A tryptophan near the C-terminus stands out in the site considered here on 60S ribosomal protein L27 from Dreissena polymorpha. The binder was a helical miniprotein of 79 residues that met this surface with its second and third helices.

Target sequence: MGKFMKSGKVVLVLGGRFAGRKAVIVKNYDEGTSDKPYGHALVAGIERYPRRVTRSMGKKKIKQKSKVKPFIRVYNYNHLMPTRYSIDVVLDKGAVNKEVFKDPARKRKAKREVKAKFEERYKSGKNKWFFQKLRF

Starting binder sequence: PSVEETLSEMTKSFQEALKKVDKKNAEKLLNKVIQKFIKLMKKASKAAKDEEEEEEFIAKLRNALQDVEKQFEKQLENQ

Every structure and every effect on binding described here came from computer prediction, with nothing measured. Each mutant was built on, and compared with, the best design so far, called the template.

The first replacement was E27R, in binder helix 2, where the glutamate hydrogen-bonded to the target's Y85. The mutant ranked lower, and no reliable binding mode was found for it. Arginine cannot accept a hydrogen bond as glutamate does, and its positive charge may have been unwelcome near the target's R84.

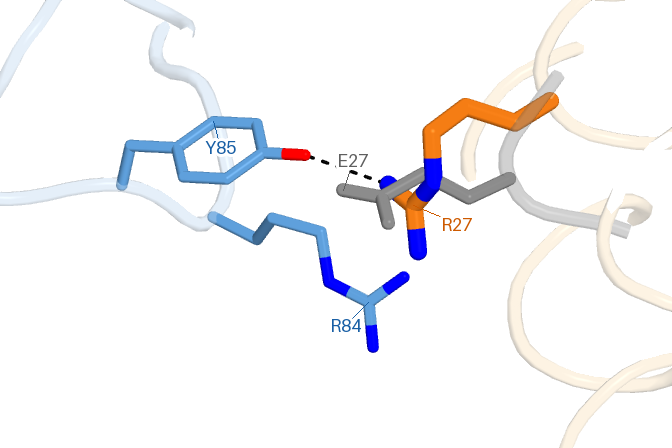
E27R beside target R84 and Y85, with the old side chain gray, the new one orange and target residues blue. Here and below, any dashes link polar atoms that lie close in one sampled model; some don't hold up in repeat predictions, and the text doesn't count them.

In helix 3, I58V shortened a side chain that rested against the target's L14, G15 and H79. Predicted affinity decreased, and the binder's placement became uncertain. Valine is only one carbon smaller, which suggests that this patch needed the full reach of isoleucine.

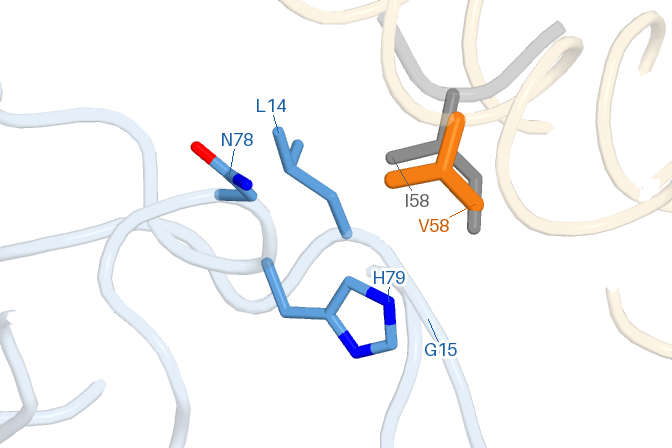
I58V with target L14, G15, N78 and H79.

L65Y+E69K+E73T altered helix 3 further along. L65 lay against target M81, E69 only grazed M81, T83 and R84, and E73 had no lasting contact. The combination was predicted to be damaging and gave no trustworthy complex. A bulky ring against M81 or a lysine near R84 could have been responsible, but the effects could not be separated.

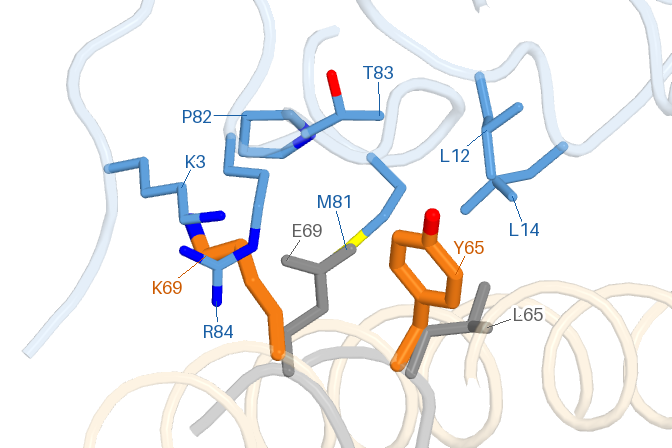
L65Y+E69K overlaid on the template's pose, with target K3, L12, L14 and M81 through R84.

Q35E put a negative charge on a helix 2 residue that leaned on the target's L134. Predicted affinity increased greatly, and this mutant became the template. E35 kept the L134 contact, also lay along R135, and hydrogen-bonded to that residue's backbone. A carboxylate is a strong hydrogen-bond acceptor and probably suited the target's basic C-terminal stretch.

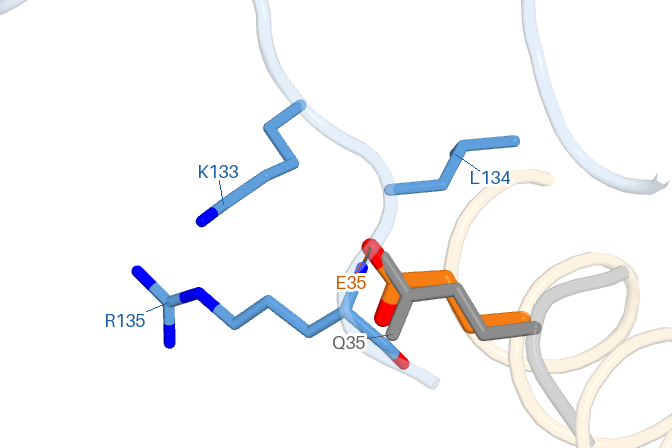
Q35E with target K133, L134 and R135.

E51G removed a helix 3 side chain that had no persistent contact with the target. The mutant ranked higher and was carried forward. The glycine made no steady contact either, and binder K39 lost its hold on target F136, so the contacts did not explain the gain.

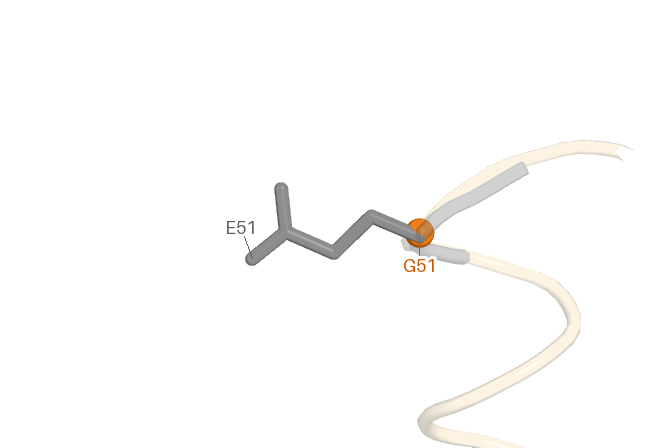
E51G, with no target residue near enough to be drawn.

E35S shortened the glutamate that engaged the target's L134 and R135. This was predicted to be damaging. Serine touched F136 instead, and K39 returned to that ring while binder I38 and K42 left it. The serine probably lacked the length and charge to hold the R135 backbone.

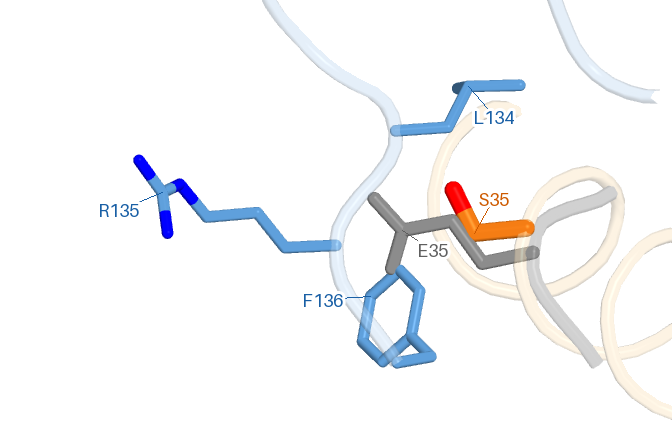
E35S with target L134, R135 and F136.

E69Q neutralized a helix 3 glutamate that merely brushed the target from M81 to R84. It was predicted to be advantageous and joined the template. Q69 hydrogen-bonded to the backbone of P82, while binder E73 gained packing and a salt bridge with R84, and binder I34 reached L12. Unlike a carboxylate, an amide can donate a hydrogen bond to a backbone carbonyl, a likely source of the gain.

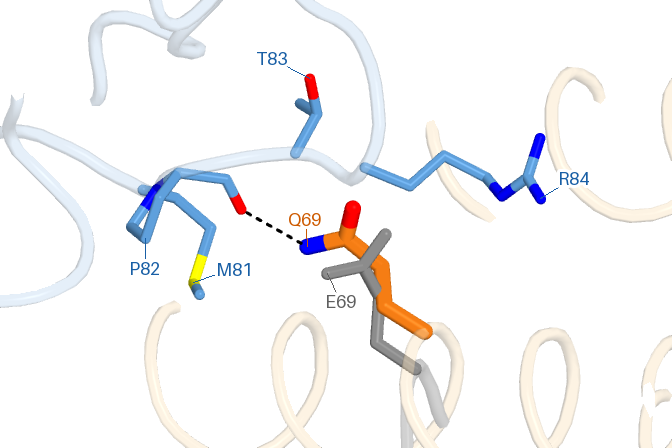
E69Q with target M81, P82, T83 and R84.

N31L+I58L+E73K involved both interface helices. N31 hydrogen-bonded to target W129, I58 sat against L14 and H79, and E73 was paired with R84. The mutant ranked far lower, with no dependable docked structure. Leucine's side chain cannot hydrogen-bond to tryptophan, the branching at 58 had changed, and lysine would repel R84. Any of these might have contributed.

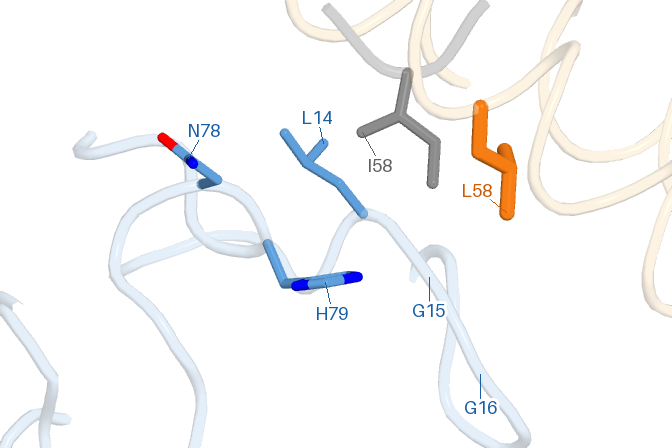
I58L with target L14, G15, G16, N78 and H79.

L61N+R62K+L65F fell in the middle of helix 3. L61 had only a glancing contact with target L14, R62 lay against M1, L14 and N78 and hydrogen-bonded to the L80 backbone, and L65 met M81. Predicted affinity decreased sharply, and the complex could not be modelled with confidence. A polar group near L14 or a rigid ring at M81 may have fitted poorly, though no replacement could be blamed individually.

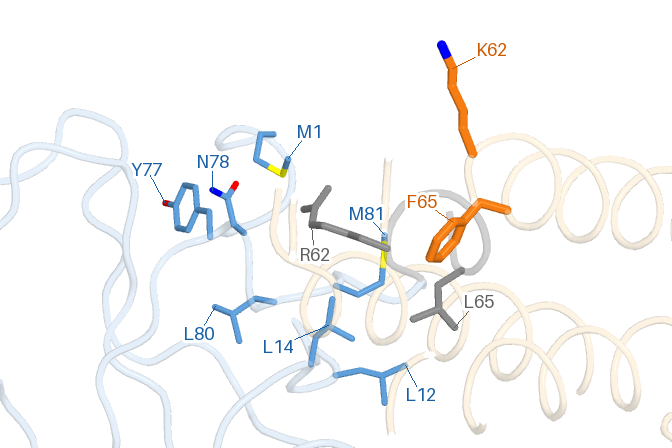
R62K+L65F superimposed on the template's pose, with target M1, L12, L14, Y77, N78, L80 and M81.

L65M changed only the leucine that faced target M81. It ranked lower than the template. The methionine still touched M81, but binder I34 lost contact with L12. Compact, branched leucine perhaps filled this space better than a longer, more flexible chain.

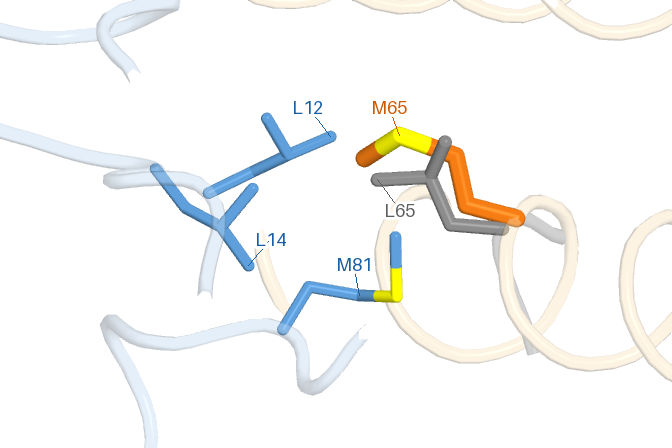
L65M with target L12, L14 and M81.

E35S+E55R+R62E altered the charge of three residues. E35 held target L134 and R135, E55 packed against and hydrogen-bonded to H79, and R62 reached M1, L14, N78 and the L80 backbone. The set was predicted to be severely damaging, and no credible pose emerged. E35S had already been unfavorable alone, and the two charge reversals plausibly disrupted further hydrogen bonds.

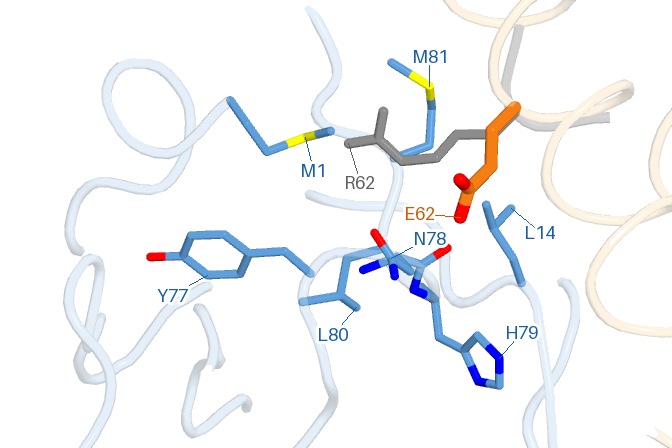
R62E laid onto the template's pose, with target M1, L14 and Y77 through M81.

A59V enlarged a helix 3 alanine that had no regular partner on the target. Predicted affinity decreased. The valine found no partner either, yet the E73 salt bridge to target R84 disappeared, while binder K39 gained F136 and Q69 gained M81 and the R84 backbone. These mixed, distant shifts offered no clear explanation.

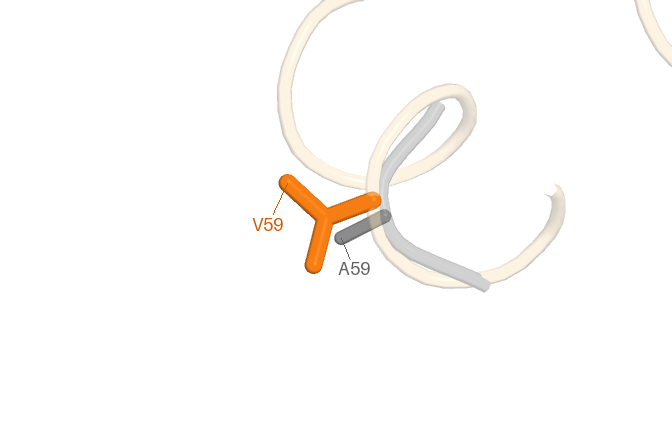
A59V, with no target residue within drawing range.

I58A cut back the isoleucine lying on target L14 and H79. This mutant ranked much lower. Alanine touched only N78, and helix 2 rearranged: E27 and N31 lost their hydrogen bonds to Y85 and W129, E35 traded L134 for F136, and I38 picked up L14 and A19. Together with the valine result, this suggested that the bulk of I58 helped seat the whole binder.

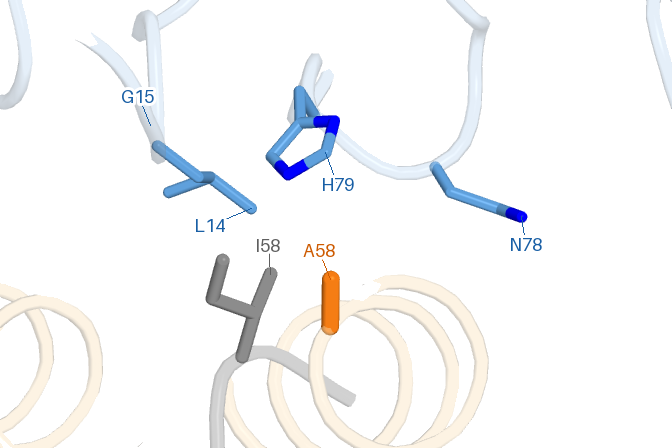
I58A with target L14, G15, N78 and H79.

I38M replaced a helix 2 residue nestled against the target's G20 and F136. It was predicted to be damaging. Methionine kept F136 but touched L14 in place of G20, while binder M41 lost L14, I34 lost L12, and K42 lost its hydrogen bond to the A19 backbone. The longer chain seemed to displace its neighbors, a cost apparently not repaid by a new salt bridge from E27 to R84 or by N31 packing on W129.

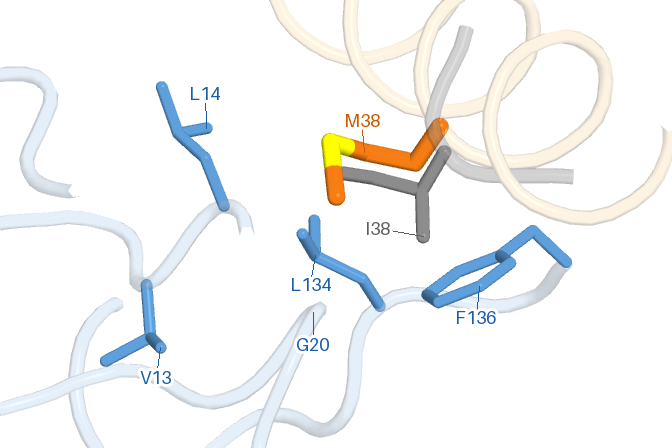
I38M with target V13, L14, G20, L134 and F136.

E35D+I38A+L65R shortened the residue on target L134 and R135, trimmed the one on G20 and F136, and put a charge on the one facing M81. Predicted affinity fell steeply, leaving no convincing arrangement of the two chains. Reduced reach, lost hydrophobic packing and a charge against methionine were all possible causes.

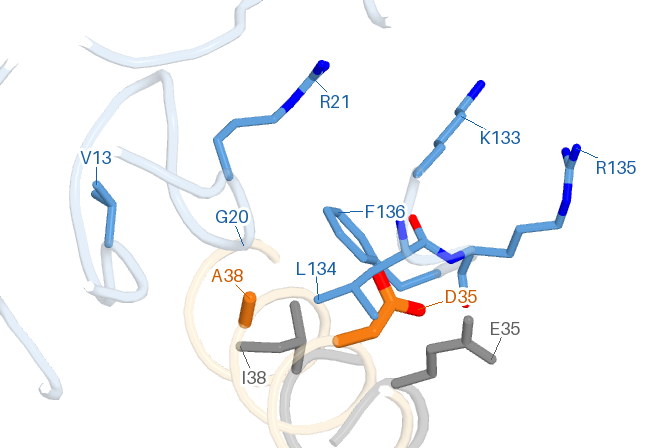
E35D+I38A overlaid on the template's pose, with target V13, G20, R21 and K133 through F136.

In I34F+R62K+Q66M, the old I34 touched target L12, R62 contacted M1, L14, N78 and the L80 backbone, and Q66 lay against M81. The combination was predicted to be advantageous and became the template. F34 spanned L12, T83, W129 and L134, and M66 gathered M1, F4 and M81. K62 kept M1 and L14 and hydrogen-bonded to the backbones of Y77 and L80. Binder L30 also reached R84, and Q69 added M81 and the R84 backbone.

Broader hydrophobic coverage probably helped, although the credit could not be divided. The result also showed that lysine could be accommodated at 62, despite its presence in an earlier, lower-ranking mutant.

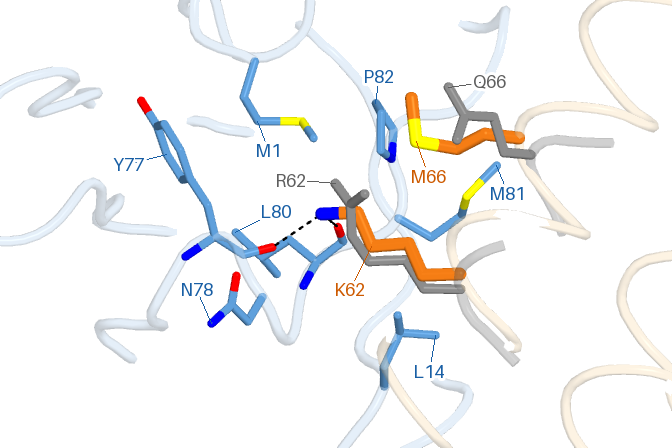
R62K+Q66M with target M1, L14, Y77, N78, L80, M81 and P82.

A59V was tried again on this template, where the alanine still had no steady contact. Here it was predicted to be tolerated, ranking about level, and was not retained. V59 touched target N78, and binder K62 added packing on L80. These contacts may have offset a small cost, so the effect of valine seemed to depend on its surroundings.

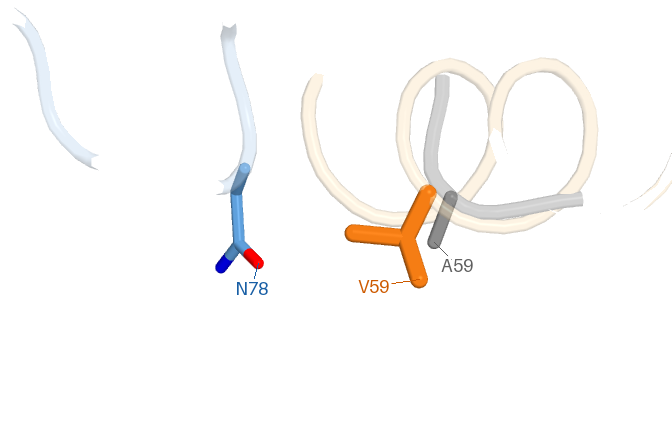
A59V with target N78.

N31T changed the helix 2 asparagine that hydrogen-bonded to target W129 and now also touched L134. Predicted affinity was essentially unchanged, and the template kept N31. Threonine preserved the bond to W129 without the L134 contact, suggesting that a small polar partner for the tryptophan was sufficient.

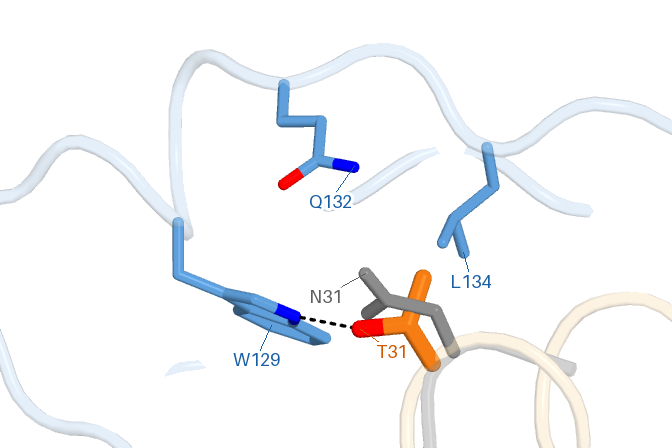
N31T with target W129, Q132 and L134.

M41N made polar a helix 2 residue that rested on the target's L14. The mutant ranked far lower. Asparagine hydrogen-bonded to the L14 backbone but gave up the packing. Binder N31 also lost L134 and the salt bridge from E73 to R84 broke, although K39 regained F136. The new hydrogen bond was probably a poor exchange for nonpolar cover over the leucine.

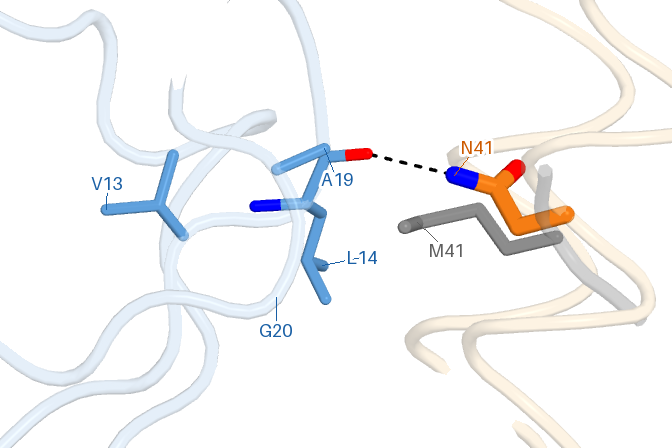
M41N with target V13, L14, A19 and G20.

The best design overall therefore carried I34F+Q35E+E51G+R62K+Q66M+E69Q. It ranked far higher than the starting binder, and its interface was predicted with confidence.

Final binder sequence: PSVEETLSEMTKSFQEALKKVDKKNAEKLLNKVFEKFIKLMKKASKAAKDGEEEEEFIAKLKNALMDVQKQFEKQLENQ

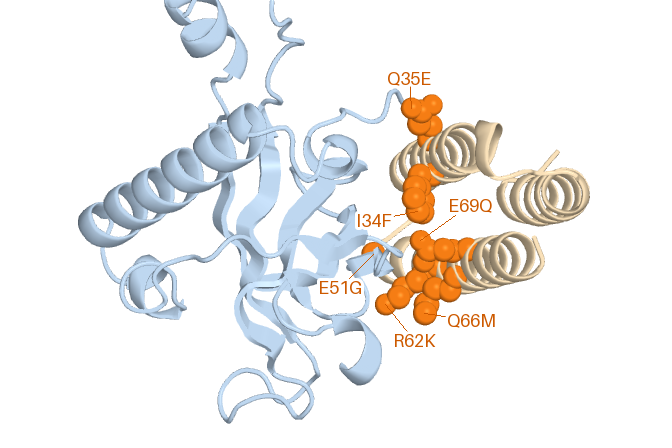
The final complex, with the target pale blue, the binder pale orange and side chains that differ from the start as orange spheres.

Against this target, the predictions favored a closely fitted hydrophobic core. On the binder, that meant M41 and I58 over target L14, I38 against G20 and F136, and L65 on M81. F34, bridging L12 and W129, and M66, against M1, F4 and M81, extended the core, although they were only assessed together with K62.

Around it, the predictions favored polar side chains matched to particular partners: glutamate at 35 for the R135 backbone, glutamine at 69 for the P82 backbone, asparagine or threonine at 31 for W129, and glutamate at 27 for Y85. The best design also used lysine at 62 for the Y77 and L80 backbones, and glutamates at 55 and 73 for H79 and R84. Glycine at 51 was favored for no evident reason.

The changes to avoid, by the same predictions, were shrinking I58 or E35, making M41 polar, swapping I38 or L65 for methionine and, less certainly, placing positive charge near the target's R84.